Interviewer: Which surface of the target does this nanobody cover?

Designer: A largely charged patch of helices, strands and a loop on an ArsR/SmtB family metalloregulator transcription factor from Rubrobacter. All structures and binding outcomes here are computed, not measured.

Interviewer: The target sequence is: MRPMHGTRRTRPAEAGPADAHIAPEIREASELLKVLGDLTRMRLLCALLREGELSVGGLQAALGMSQSAVSHQLRVLRDARLVGFERSGKTVRYSLADDHVRDLLRVVLEHARHD

The starting nanobody is: QVQLVESGGGMVQPGGSLRLSCAASGFSFRFHAMSWVRRAPGKGPEWVSYIYSNGGTILYADSVKGRFTISRDNAKNTLYLQMNSLKPEDTALYYCARDARGTYARIYWGQGTQVTVSS

Modelled complex:
């Protein structure tokens, strides 16, 4: 079974002794922030923040992306536990995974805003 | 399509109680934080209370702390506001809103339910 994060194994480390004491949650947070550090993924997450939930088609329209490109990004985000989904009939609707993700995005956007 | 339908408003005397309900449909209620917002006569909207999708964090405006209790039932897709020790200044149209936080999210509102507190 993978570590508590579940989508990424720890790298084989040849790093020095300082790395041996990194708390697991700090490493997990670092990996999460690397996922967030992509403009396309940030645009997708902000569309979900704005609209609440969207189908793949809704995300295609909001982002100007192909279905396959959106589906790829959703898989990365889902593996990072940043989005969730719910099936309603034949439609799958995606949303931010939880309120911590919403609050994180709000804080980051507020910090990035000048004035 | 997102639908939010408030109910439970009415006329009560000062010191009375009311329980508001909001029936939600057209979206995955359990994934969304919810708010109560009110609009008093001649005033703009005032945020009243907010609850996380899982009920974990609850926030209140200072003017209602200790008197109002927000809750939700995700199995019934319903949001509630228990209002106790009502005052004339609580008179307003009370709206159920999906999220209703900040400038980065589109806000969905119901039609509102009127609460009138007077002798």

Numbering is sequential along each chain, not by antibody convention. Binder S53, in CDR2, hydrogen-bonds to target D99 through backbone and side chain. What happens to binding with S53H?

Designer: Predicted binding drops sharply, with no reliable placement on the target. Histidine probably cannot reproduce the small hydroxyl's bond in that space.

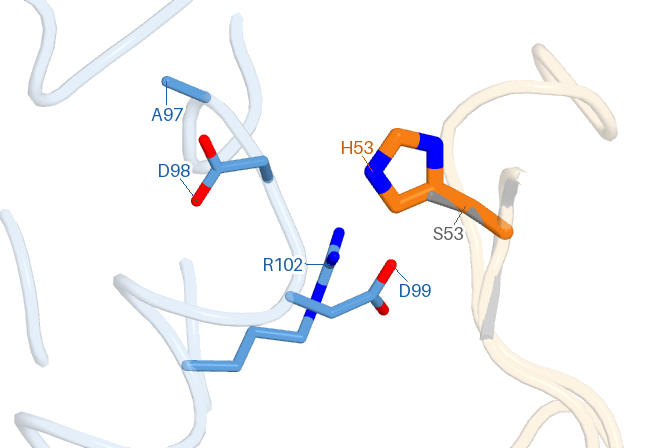
S53H overlaid on the earlier pose near target D99 and R102, with the old side chain gray, the new orange and target residues blue. The close-ups each come from a single predicted structure, whose polar contacts are dashed; a bond that most other predictions lack is treated as absent in the text.

Interviewer: Binder Y104, in CDR3, rests against target L49 and L109. Would Y104I bind any differently?

Designer: Yes, far more weakly in the prediction, and its position is uncertain. Isoleucine may lack the reach to span those leucines.

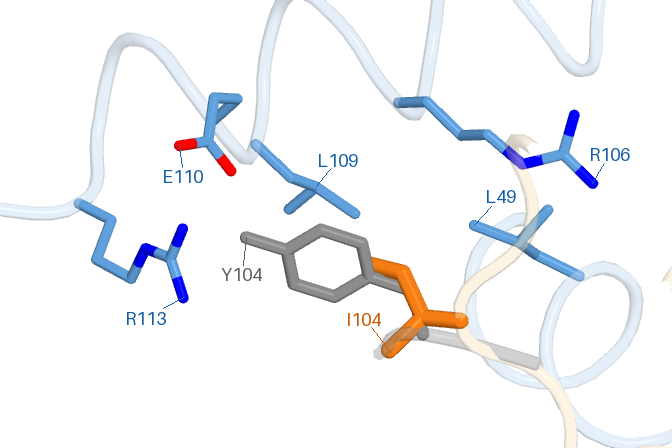
Y104I overlaid on the earlier pose, near target L49 and L109.

Interviewer: Binder A105 grazes target L49 and R50. Where does A105V stand?

Designer: Far behind the start in predicted binding, without a dependable pose. Branching near the backbone may fit poorly.

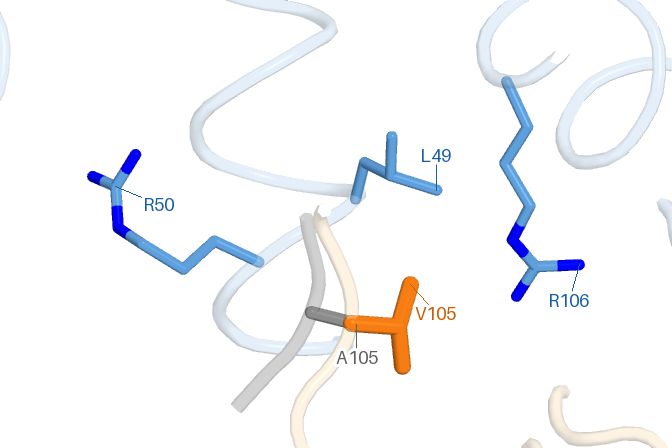
A105V beside target L49, R50 and R106.

Interviewer: Binder Y52 contacts target D99 and D103, and binder R106 bonds to target R50 and E51. Binder F27 skims target E53 and R93, and binder Y108 skims E51. Would F27Y, Y52L, R106K and Y108H together bind less well?

Designer: Yes, much less well, as modelled. No clear arrangement emerges, and no single replacement can be blamed.

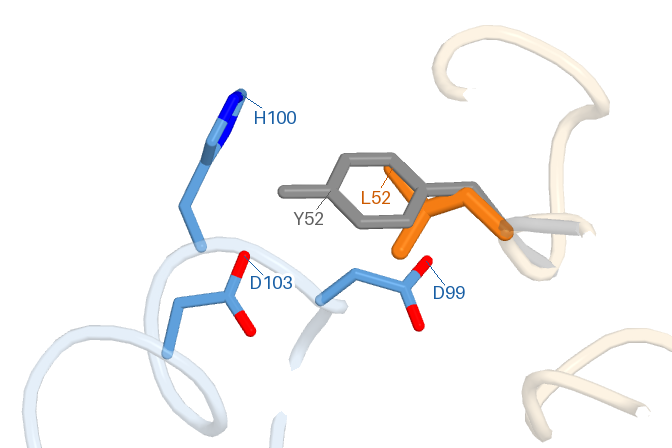
Y52L overlaid on the earlier pose, near target D99, H100 and D103.

Interviewer: Binder R106 pairs backbones with target R50 and forms a salt bridge with target E51. Does R106L alone keep, gain or lose binding?

Designer: It is expected to lose heavily, and its pose is unresolved. Leucine keeps the backbone groups but lacks the charge, suggesting that the salt bridge matters.

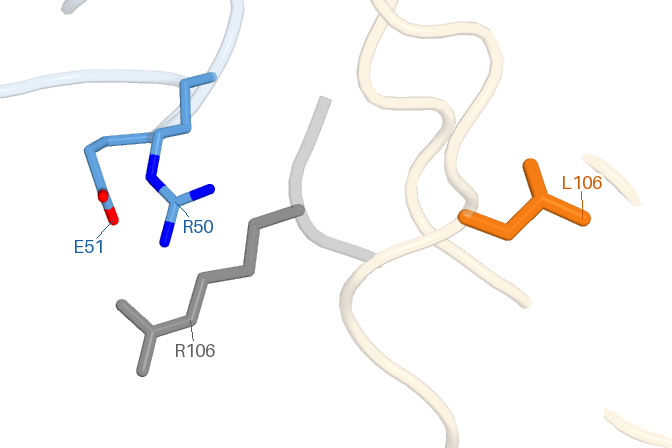
R106L overlaid on the earlier pose, near target R50 and E51.

Interviewer: Binder S28, in CDR1, hydrogen-bonds to target E86 and, through its backbone, E53. Would S28T strengthen binding?

Designer: Yes, predicted binding strengthens, making this the current lead. Threonine keeps the backbone bond, turns its hydroxyl to target E53 and lies against E86. Its extra methyl may improve the fit.

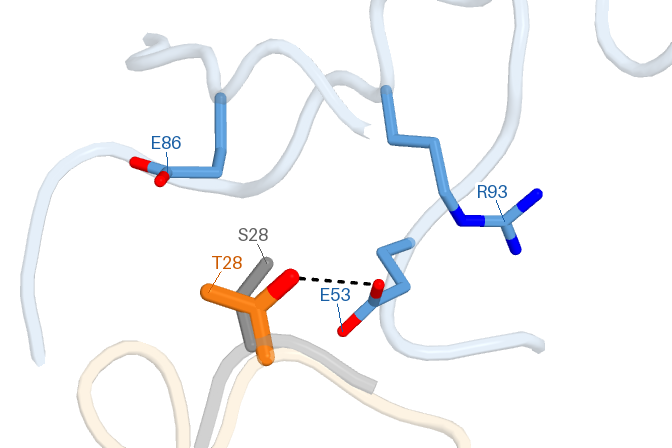
S28T beside target E53, E86 and R93.

Interviewer: Binder Y52 now contacts target D99, H100 and D103, while binder Y104 meets target L49, R106 and L109. Binder N54 and Y108 brush target D99 and E51, respectively. What happens with Y52T, N54S, Y104F and Y108N?

Designer: Computed binding falls steeply, leaving no trustworthy pose. Losing the ring at binder position 52 may contribute, but this step doesn't isolate it.

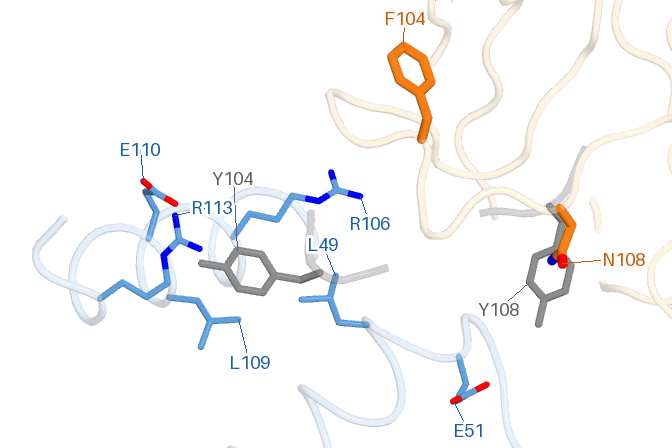
Y104F and Y108N overlaid on the earlier pose, near target L49, E51 and L109.

Interviewer: Binder D99 forms a salt bridge with target R106. Binder A33 grazes target D99 and R102, binder A105 grazes target L49 and R50, and binder T57 has no lasting contact. Would A33G, T57K, D99G and A105G change binding?

Designer: Yes, it is predicted to be much weaker. The bridge disappears, although binder F31 gains contact with target G84 and binder Y50 bonds to target D99. The added glycines may loosen the loops.

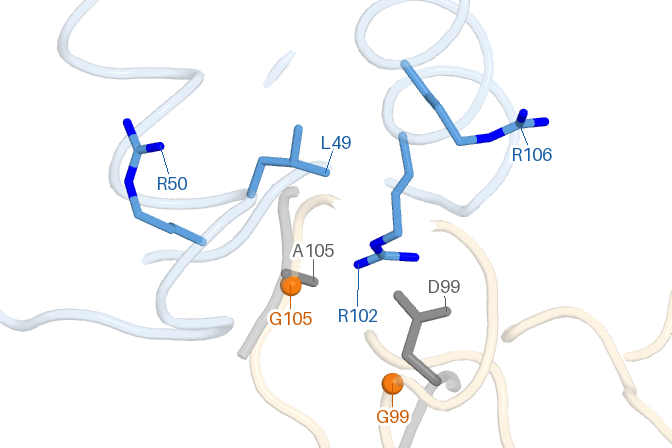
A105G and D99G near target L49, R50, R102 and R106.

Interviewer: Binder N54 only brushes target D99. Where does N54D stand against the current lead?

Designer: Ahead in predicted binding, so it joins S28T. The new aspartate sits near target D99, where like charges should repel, so the contacts don't explain the gain.

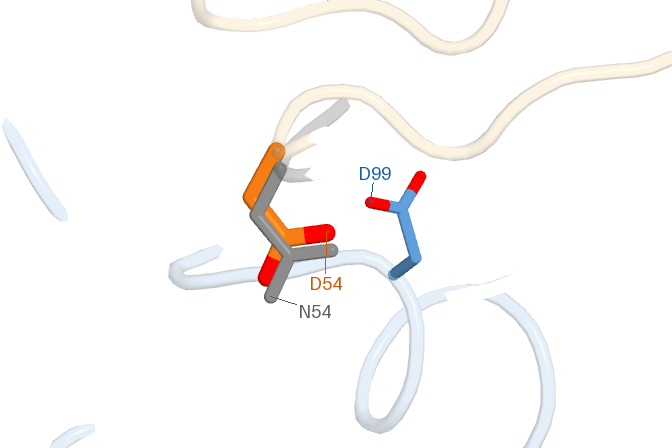
N54D beside target D99.

Interviewer: Binder T28 contacts target E53 and E86, and binder R101 sits near the similarly charged target R106. Binder A33 and T103 skim target D99 and R113, respectively. Would T28S, A33S, R101W and T103G bind less well?

Designer: Yes, far less well in the prediction. Binder W101 lies against target L49, D99, R102 and D103, and binder S33 bonds to target D99. But the nanobody shifts, and its H32 loses a hydrogen bond to target E53. The new contacts may come at the expense of the overall fit.

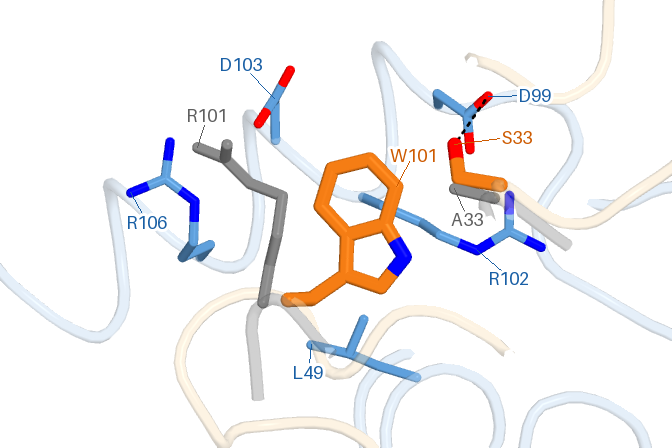
R101W and A33S near target L49, D99, R102 and D103.

Interviewer: Binder A100 has no persistent target contact. Does A100L keep, gain or lose binding?

Designer: It is expected to lose binding. Leucine finds no steady partner either, so the contacts offer no explanation.

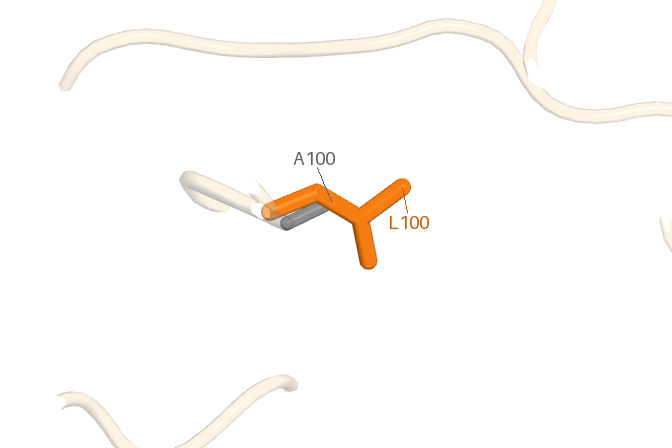
A100L, with no target residue close enough to draw.

Interviewer: Binder Y52 still meets target D99, H100 and D103, and binder R106 holds target R50 and E51. Binder F27 grazes target E53, and binder Y50 grazes target D99 and R106. Would F27S, Y50W, Y52W and R106K strengthen binding?

Designer: No, modelled binding weakens greatly, and no pose is convincing. The tryptophans may crowd the interface, or lysine may substitute poorly for arginine.

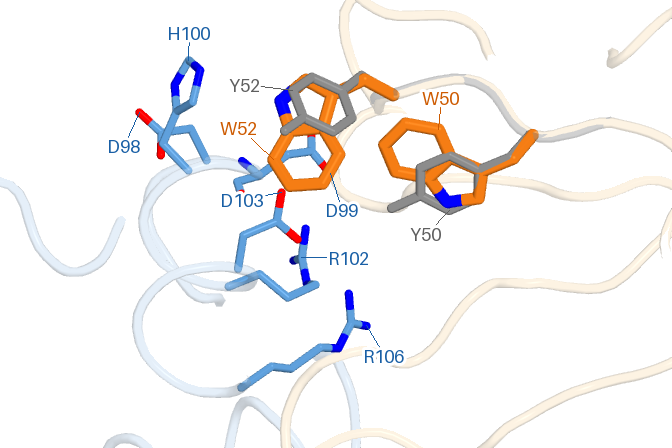
Y52W and Y50W overlaid on the earlier pose, near target D99, H100 and D103.

Interviewer: Binder R30 and R106 form salt bridges with target E86 and E51, respectively. Binder R101 neighbours target R106, and binder Y104 touches target L49 and L109. What happens with R30I, R101E, Y104I and R106E?

Designer: Predicted binding plunges, and the placement is uncertain. Removing both bridging arginines probably hurts, and Y104I already fares badly alone.

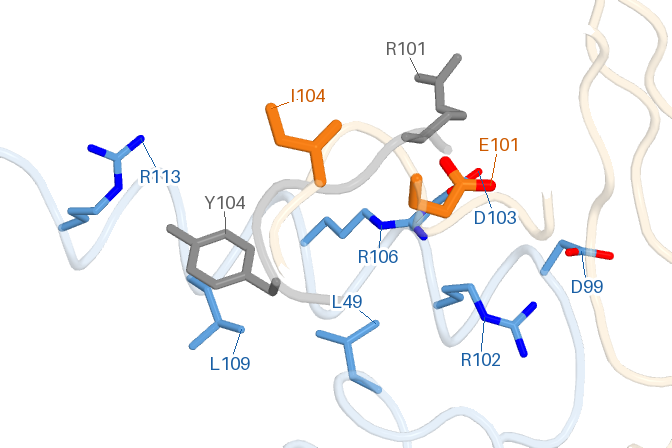
Y104I and R101E overlaid on the earlier pose, near target L49, R106 and L109.

Interviewer: Binder T28 bonds to target E53 and rests on E86. Would T28R bind any differently?

Designer: Yes, much more weakly, as computed. Arginine forms salt bridges with both glutamates, but binder F31 loses its packing against target E53, F85 and S95. That packing may be worth more than the added charge pairs.

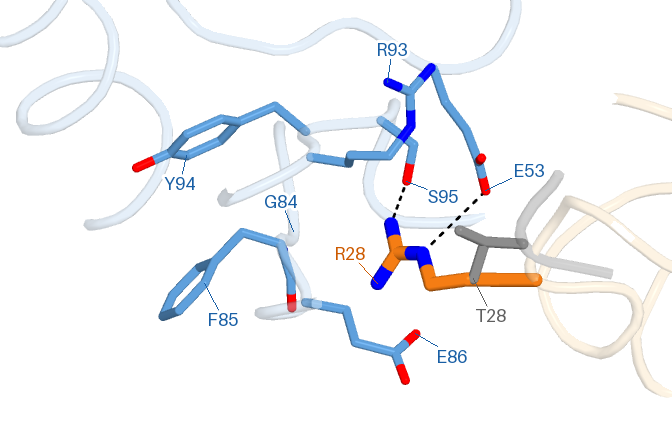
T28R near target E53, F85, E86 and S95.

Interviewer: Binder F31 nestles against target E53, F85, E86 and S95, with a backbone bond to target R102. Where does F31W stand?

Designer: About level in predicted binding, so the current lead stays. Tryptophan keeps those contacts and reaches target R93, while binder T28 loses its packing against target E86, perhaps offsetting that addition.

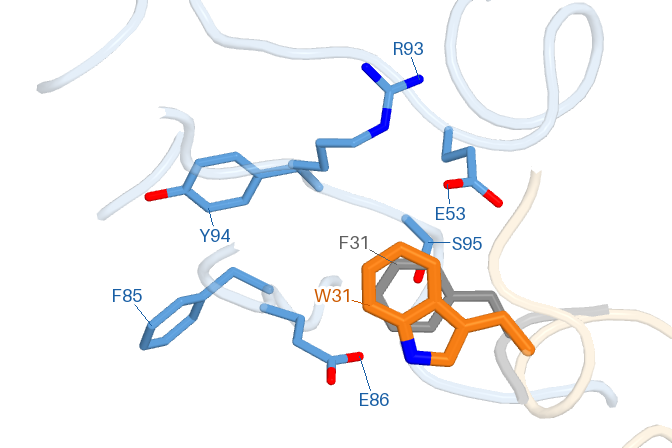
F31W near target E53, F85, E86, R93 and S95.

Interviewer: Binder F31 occupies that same patch, binder D99 pairs with target R106, binder A100 lacks a partner, and binder A105 skims target L49, R50 and R106. Would F31W, D99G, A100L and A105E bind less well?

Designer: No, the combination is predicted to bind better and becomes the current lead. Binder E105 lies against target L49 and takes over the salt bridge to target R106, which binder L100 now touches too. Binder W31 again reaches target R93, and binder Y104 trades target L49 for R113. Glycine may let the loop rearrange around the relocated bridge, but no replacement earns the credit alone.

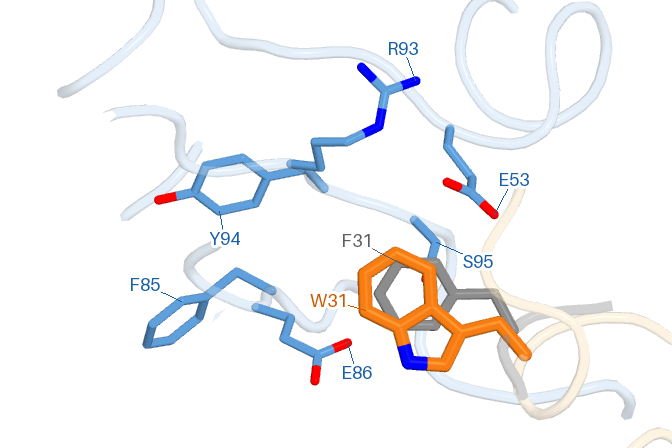
F31W beside target E53, F85, E86, R93 and S95.

Interviewer: Which design comes out best overall?

Designer: That one, with predicted binding far above the start. It carries S28T, F31W, N54D, D99G, A100L and A105E: QVQLVESGGGMVQPGGSLRLSCAASGFTFRWHAMSWVRRAPGKGPEWVSYIYSDGGTILYADSVKGRFTISRDNAKNTLYLQMNSLKPEDTALYYCARGLRGTYERIYWGQGTQVTVSS

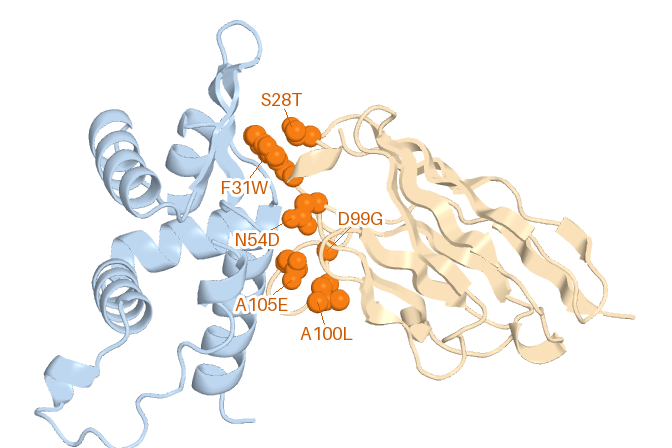
The final complex, with the target pale blue, the binder pale orange and side chains that differ from the start as orange spheres.

Interviewer: So what does this target want from a binder?

Designer: The predictions favor arginines at binder positions 30 and 106, facing target E86 and E51. They favor small hydroxyl side chains too: binder T28 for target E53, which binder H32 also holds, and binder S53 for target D99. Aromatics supply much of the packing, with phenylalanine or tryptophan at binder 31 against the strands and tyrosines at 52 and 104 against a helix. Target R106 appears to want an acidic partner, supplied in the best design by binder E105 alongside G99 and L100. Aspartate at binder 54 is favored for unclear reasons.

The predictions discourage removing those arginines or tyrosines, putting bulky residues at binder 28 or 53, and placing valine at 105. Extra contacts seem to offer little when they disturb the existing fit.